Designing a Minibinder for a Roadblock/LAMTOR2 Domain Protein

The target is a Roadblock/LAMTOR2 domain-containing protein from unclassified Candidatus Altiarchaeales.

Target sequence: MRKSIDKRYIKGGKMLEKILADLNSVEGVTGSLITGKDGLVIAQRAPAGVDVDLASAMTATIFGTGDKAVKELKQGELVQEMIEGTAGKILVVAGKSVILMVMTDTKVNLGMIRREMMRCIKEIEESL

Starting binder sequence: SSSELRAIIKKLLKLARERLERKAESSDADDEDVERHRRRWKGFEKLLEEAEEDEDEDRREFVLSAILDALWRVVPDEVKKAFKEALQ

Backbone model:
Amino acid sequence: MRKSIDKRYIKGGKMLEKILADLNSVEGVTGSLITGKDGLVIAQRAPAGVDVDLASAMTATIFGTGDKAVKELKQGELVQEMIEGTAGKILVVAGKSVILMVMTDTKVNLGMIRREMMRCIKEIEESL
Amino acid sequence: SSSELRAIIKKLLKLARERLERKAESSDADDEDVERHRRRWKGFEKLLEEAEEDEDEDRREFVLSAILDALWRVVPDEVKKAFKEALQ
């Protein structure tokens, strides 16, 4: 059972770009970002005007605070976060090794986007 | 305090950047990978700047603490070791 690192990396990169493109096509989604739990950006489709470097650090901070909160309050491991602002939402789903962040408008269907993000995080981890 | 948290964050970022630049001097360094790592630290520097603009001291201290926690989770173990040695 051997895979070339070069072949897997190339295929994984194209898969991640497609996953984000599909996710951004969902009504209400305005941007998306995949980072490692090590803080590195793996893939992104952020909206114009969004500073990706800042968004990545913000995502790491949001994840860290949520992870600390669920552990300290005995709620287990962090699975997802939703932050609702007046102009839109920020949703974060944590996998084993990656973090998926999605920005949306105020009208996104939450049930739908949560289901899509949970599907995407599994696909993302399978491609890495 | 906010000033103490800022100093710790800046020291960690300085150590992380120094380690990165040492690795970047290798003739085998992958330029795209090095740049990706530079952007990670640049992101935290920008986040620190945003947090320091908050005039509410309690909120600023809380946000800086959250940034420090996130930074500690993402810096390499080598950077953590260097930081602890600098405290001795």

All structures and binding outcomes here are computed predictions, and none has been tested by experiment.

Trial 1. The binder mutations Leu47Arg and Ala70Asp are predicted to diminish binding sharply relative to the starting design, the first reference. Leu47, in helix 2, originally rests on target Leu54, Ala57 and Met58, and Ala70, in helix 3, on target Ala60 and Thr61. The variant cannot be placed reliably, probably because this largely nonpolar surface offers little compensation for burying charges.

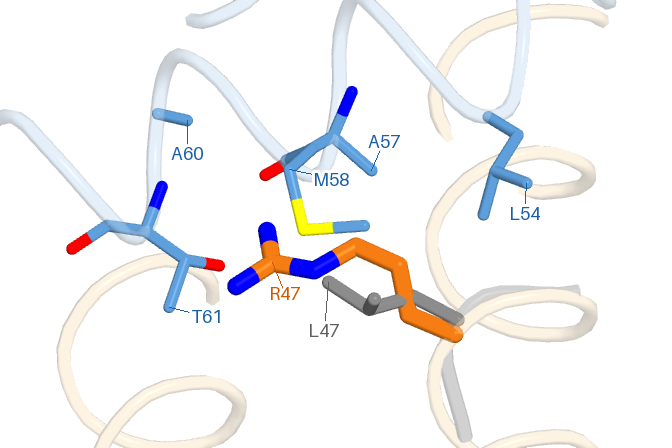
Leu47Arg, overlaid on the reference pose near target Leu54, Ala57 and Met58, with the old side chain gray, the new one orange and target residues blue. Each close-up shows one of several predicted models, with close polar atoms joined by dashes; some don't hold up in repeat predictions, and the text doesn't count them.

Trial 2. With Arg39Leu and Arg40Met, predicted binding is greatly reduced. In the reference, these helix 2 arginines supply a salt bridge to target Asp53 (Arg39) and a hydrogen bond to the backbone of target Asp38 (Arg40). Nonpolar side chains can supply neither, which may explain why no dependable complex emerges.

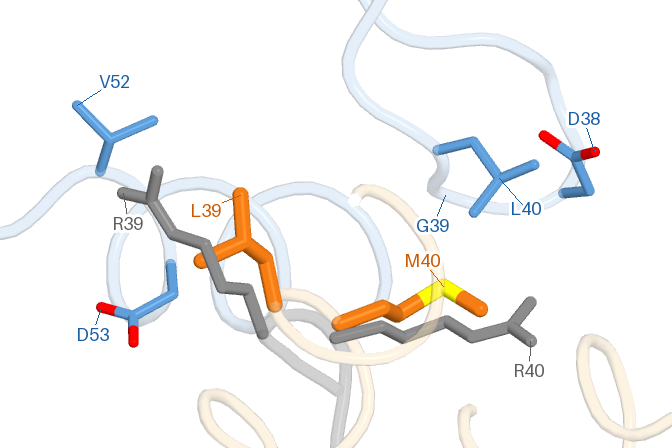
Arg39Leu and Arg40Met near target Asp38, Leu40 and Asp53.

Trial 3. Arg36Tyr with Leu47Trp is computed to be strongly unfavorable. Arg36, in helix 2, only grazes target Tyr9, Leu40 and Val41, whereas Leu47 sits against the target's Leu54 patch. The variant's position is uncertain. Tryptophan may be too bulky there, although the tyrosine could also be responsible.

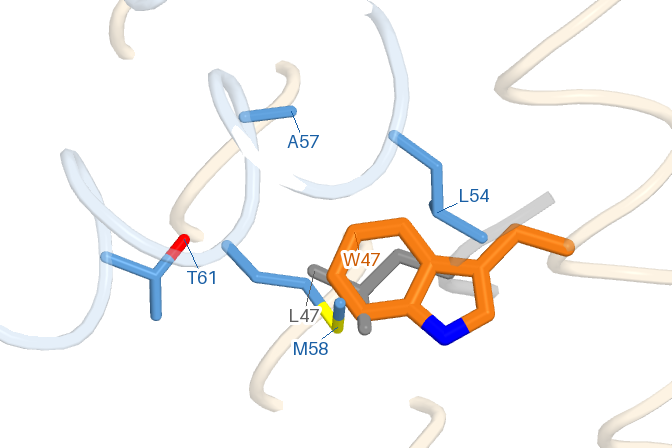
Leu47Trp beside target Leu54, Ala57, Met58 and Thr61.

Trial 4. The design carrying Arg19Asp and Glu50Leu is predicted to bind more tightly and becomes the reference. Position 19, in helix 1, has no persistent target contact in either form. In helix 2, Glu50 lies against target Leu54, while Leu50 only brushes Leu54 and Met58. Removing a charge beside these hydrophobic residues may help, but neither mutation is tested alone.

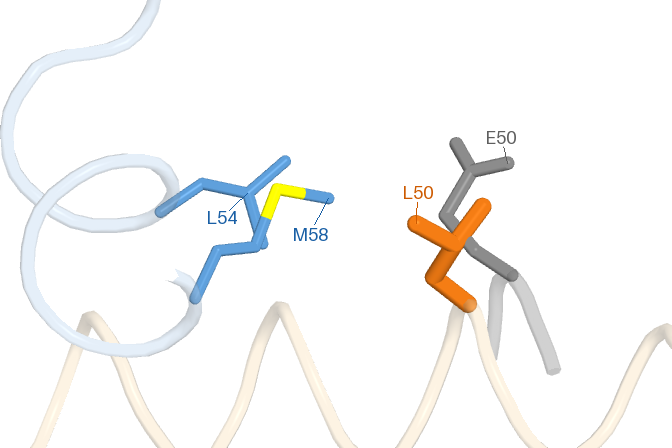
Glu50Leu beside target Leu54 and Met58.

Trial 5. Asp33Gln and Glu78Leu are expected to reduce affinity substantially. Binder position 33, in helix 2, shifts from target Ile10 to Asp6, and position 78, in helix 4, loses a faint contact with target Lys3. The binder's Arg40 gains a salt bridge to target Asp38, while its Lys46 loses one to Asp53. These modest changes do not readily explain so large an effect.

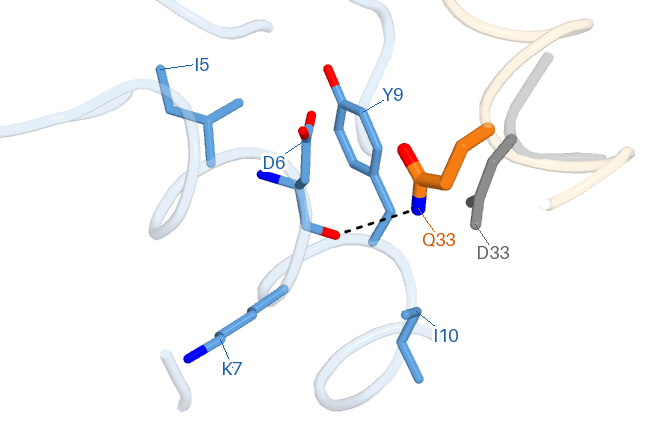
Asp33Gln near target Asp6 and Ile10.

Trial 6. Together, Ser27Gly, Lys42Arg, Leu47Phe and Val74Ile are predicted to boost binding, and all are carried forward. Phe47 keeps the leucine's contacts with target Leu54, Ala57 and Met58 and also reaches Thr61, suggesting that a flat ring covers the patch more fully. Binder Arg73 gains hydrogen bonds to the backbone of target Lys37 and Ala60 and moves from Gly64 to Phe63. As before, loop position 27 stays clear of the target, position 42 skims target Asp53, and position 74 leans on target Asp38. The credit belongs to the group.

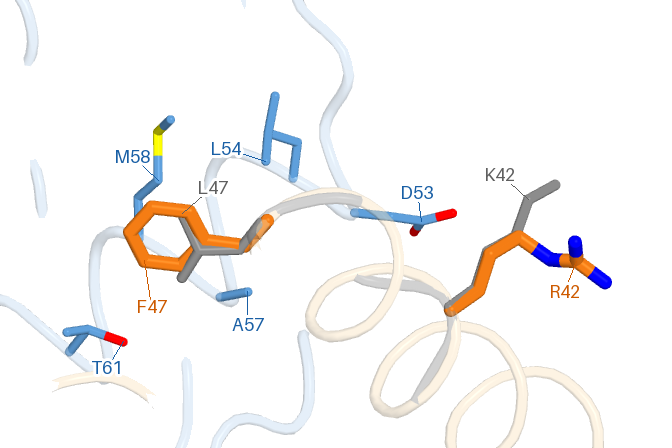
Leu47Phe and Lys42Arg near target Asp53, Leu54, Ala57, Met58 and Thr61.

Trial 7. Predicted binding is reduced by Phe44Trp and Lys46Asn, both in helix 2. Where Phe44 touches only target Ala57, Trp44 also reaches Ala60 and hydrogen-bonds to the Asp38 backbone. Asn46 hydrogen-bonds to target Asp51 but gives up the lysine's salt bridges to Asp51 and Asp53. Binder Arg40 and Arg73 also lose backbone hydrogen bonds to target Asp38 and Lys37, respectively. The new contacts apparently fail to repay these losses.

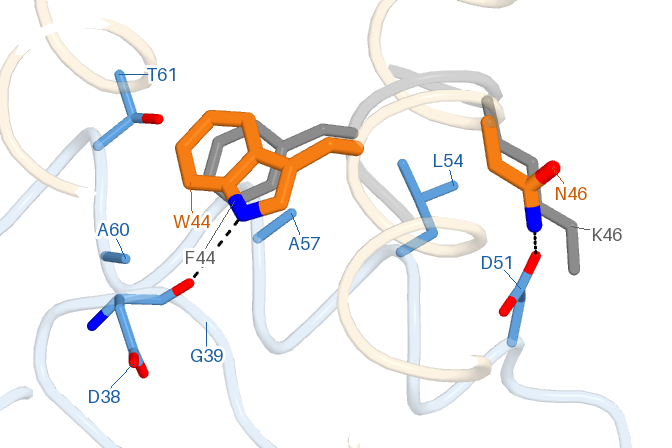
Phe44Trp and Lys46Asn near target Asp38, Asp51, Ala57 and Ala60.

Trial 8. A variant with Ala24Ile and Lys46Val is predicted to bind far more weakly. Ala24, in helix 1, scarcely meets target Ile5, so the likelier cause is valine's inability to pair with target Asp51 and Asp53 as Lys46 does. The modelled arrangement is too uncertain to confirm this.

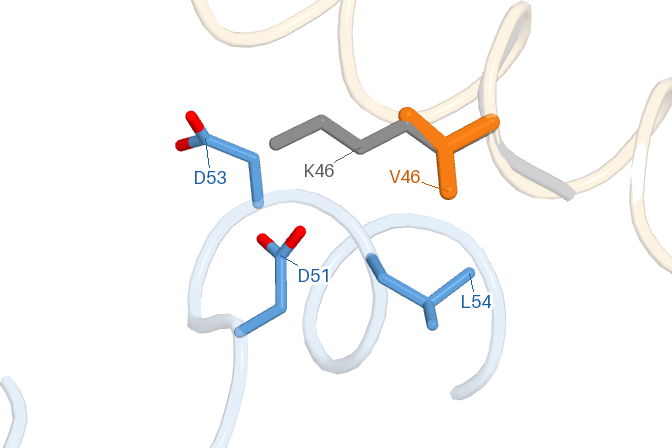
Lys46Val near target Asp51, Asp53 and Leu54.

Trial 9. Ala70Tyr and Arg73Ser are computed to be highly unfavorable. Tyr70 extends the alanine's contact with target Thr61 to Ala60 and Gly64 and hydrogen-bonds to the Lys37 backbone. The short Ser73, however, loses the arginine's hold on target Lys37, Ala60 and Phe63. A larger neighbor seems unable to replace the arginine, and may itself fit poorly.

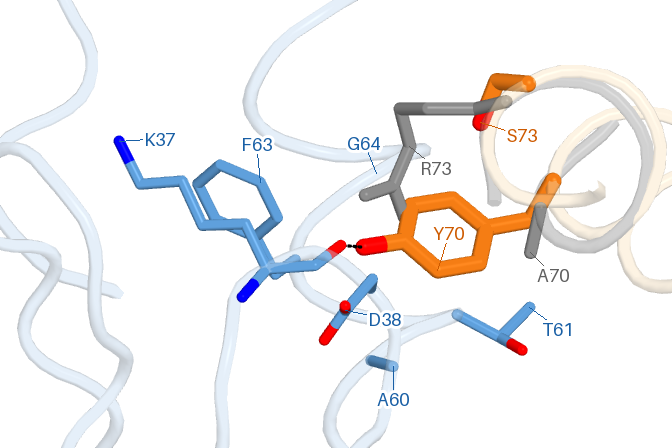
Ala70Tyr and Arg73Ser near target Lys37, Ala60, Thr61 and Phe63.

Trial 10. Combining Ala29Leu, Asp33Trp, Gly43Tyr and Lys46His is predicted to diminish binding severely, leaving no reliable placement. In the reference, loop residue Ala29 touches target Ile5, Asp33 touches target Ile10, and Gly43 lies just off target Asp53, Leu54 and Ala57. Enlarging all three may crowd the interface, and the mostly neutral histidine is a poor substitute for lysine in salt bridges.

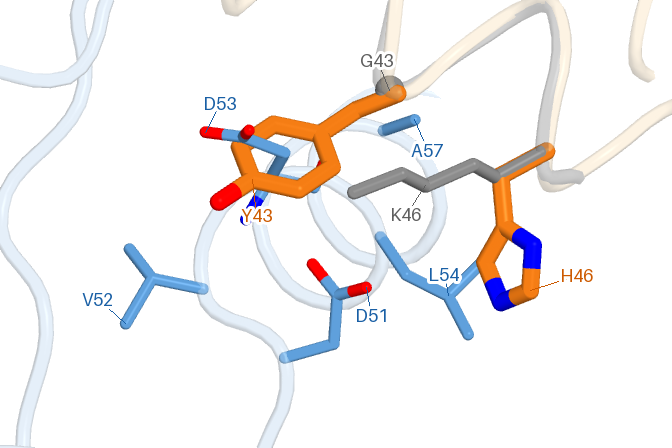
Gly43Tyr and Lys46His, overlaid on the reference pose near target Asp51, Asp53, Leu54 and Ala57.

Trial 11. Phe47Ile with Ala70Leu is expected to reduce affinity. Ile47 retains target Leu54, Ala57 and Met58 but loses Thr61, and Leu70 meets target Ala60 in place of Thr61. The hydrogen bonds from binder Arg40 and Arg73 to the target backbone also disappear. Both replacements are hydrophobic, so shape appears to matter as well as polarity.

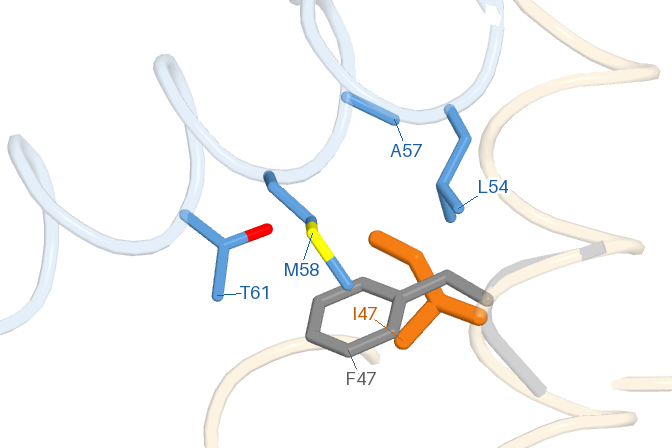
Phe47Ile beside target Leu54, Ala57, Met58 and Thr61.

Trial 12. With Lys11Leu and Phe62Ala, predicted binding is improved, and the variant becomes the reference. Neither position, in helices 1 and 3 respectively, makes lasting contact with the target before or after. Contacts do not explain the gain, though an effect on the binder's own fold is possible.

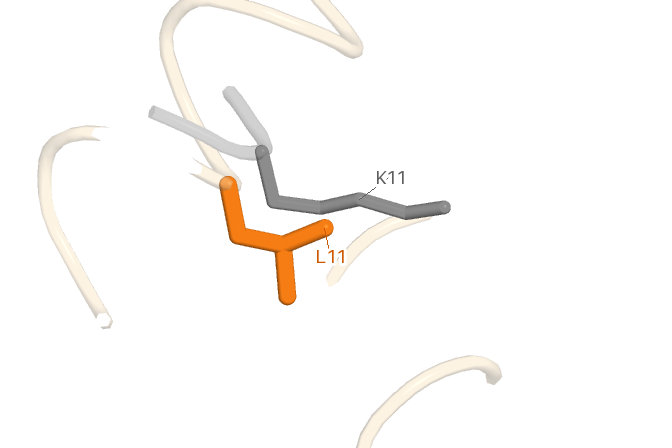
Lys11Leu, with no target residue close enough to be drawn.

Trial 13. Gly43Leu, Ala66Ser, Ala70Ile and Arg73Ala give a design that is predicted to bind much more weakly and has no well-defined position on the target. In the reference, Ala66 lightly touches target Thr61 and Thr65. Plausible causes lie mainly with the other mutations, which add bulk near target Ala57 and Thr61 and remove Arg73's hydrogen bonds to the target backbone.

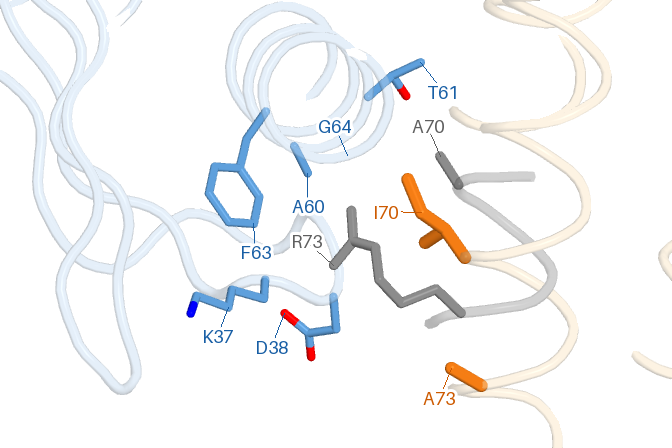
Ala70Ile and Arg73Ala near target Lys37, Ala60, Thr61 and Phe63.

Trial 14. After Asp33Glu and Arg36Asn, predicted binding is essentially unchanged, and the reference stands. Glu33 touches target Lys7 and Ile10 instead of Ile5, while Asn36 exchanges the arginine's glancing contacts for a hydrogen bond to the backbone of target Val41. This edge of the interface seems to accept some polar alternatives without rewarding them.

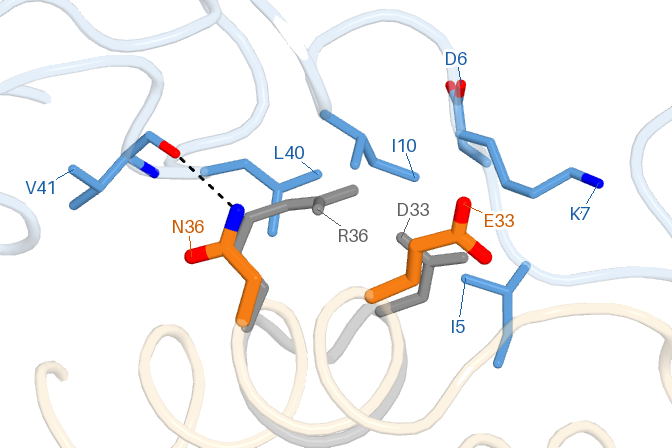
Asp33Glu and Arg36Asn near target Ile5, Lys7, Ile10 and Val41.

Trial 15. Phe47Arg and Ile74Val are predicted to diminish binding drastically, and the complex cannot be modelled with confidence. Valine at 74 already contacts target Asp38 in the starting design, so suspicion falls on Arg47. As in trial 1, it would bring a charge to the hydrophobic patch around target Leu54 and Met58.

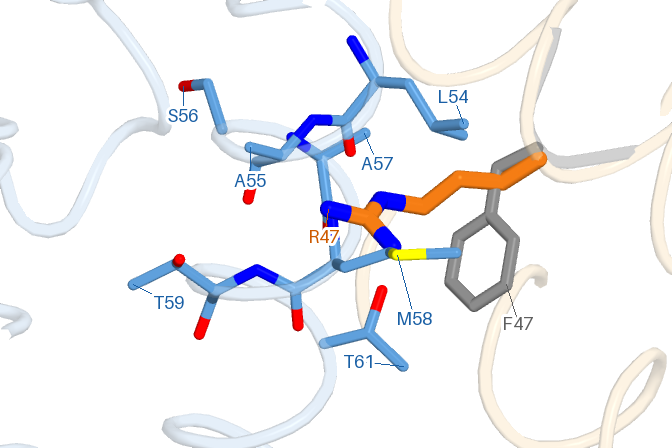
Phe47Arg, overlaid on the reference pose near target Leu54, Ala57, Met58 and Thr61.

Trial 16. Ala24Tyr and Leu50Val are computed to be roughly neutral and are not kept. Position 24 remains out of steady contact, and Val50 rests on target Leu54, which the leucine only grazes. Binder Lys46 gains contact with that same residue, while binder His37 loses target Ile5. Either aliphatic side chain appears acceptable at position 50.

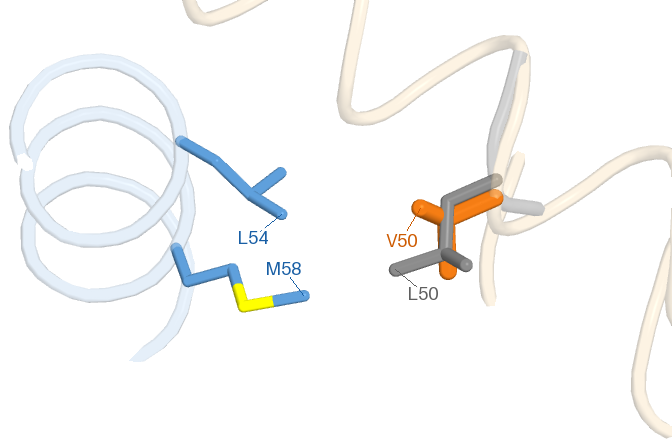
Leu50Val beside target Leu54 and Met58.

The best design is the reference from trial 12, which carries Lys11Leu, Arg19Asp, Ser27Gly, Lys42Arg, Leu47Phe, Glu50Leu, Phe62Ala and Val74Ile. It is predicted to bind far more tightly than the starting design, with a confidently modelled interface.

Final binder sequence: SSSELRAIIKLLLKLAREDLERKAESGDADDEDVERHRRRWRGFEKFLELAEEDEDEDRREAVLSAILDALWRIVPDEVKKAFKEALQ

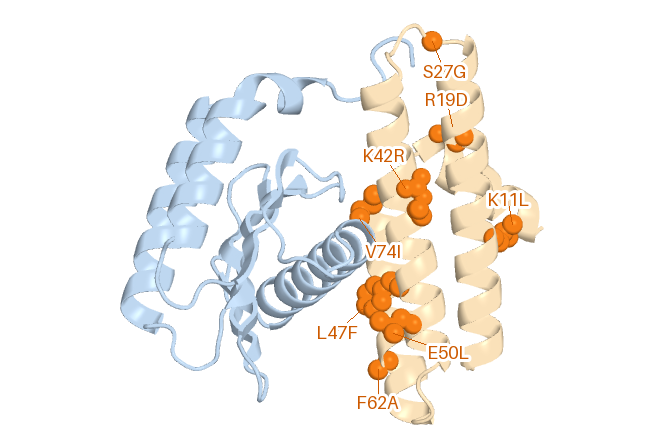
The final complex, with the target pale blue, the binder pale orange and side chains that differ from the start shown as orange spheres.

The predictions favor a hydrophobic center bordered by basic residues, chiefly on binder helices 2 and 3. The target's helical surface at Leu54, Ala57, Met58 and Thr61 is best served by phenylalanine at binder position 47, with Phe44 alongside and leucine or valine at 50. Around it, binder Arg39, Arg42 and Lys46 form salt bridges to target Asp53 in the final model, and Lys46 also pairs with Asp51. Binder Arg40 engages both the side chain and the backbone of target Asp38, with Ile74 against the same residue. Binder Arg73 hydrogen-bonds to the backbone of target Lys37 and Ala60, and binder Asp69 pairs with target Lys68.

The predictions disfavor arginine or tryptophan at binder position 47, larger residues in place of Gly43 or Ala70, and loss of the basic side chains at 39, 40, 46 and 73. Because every trial combines mutations, these preferences are inferences from groups of changes, and none is established for a single residue.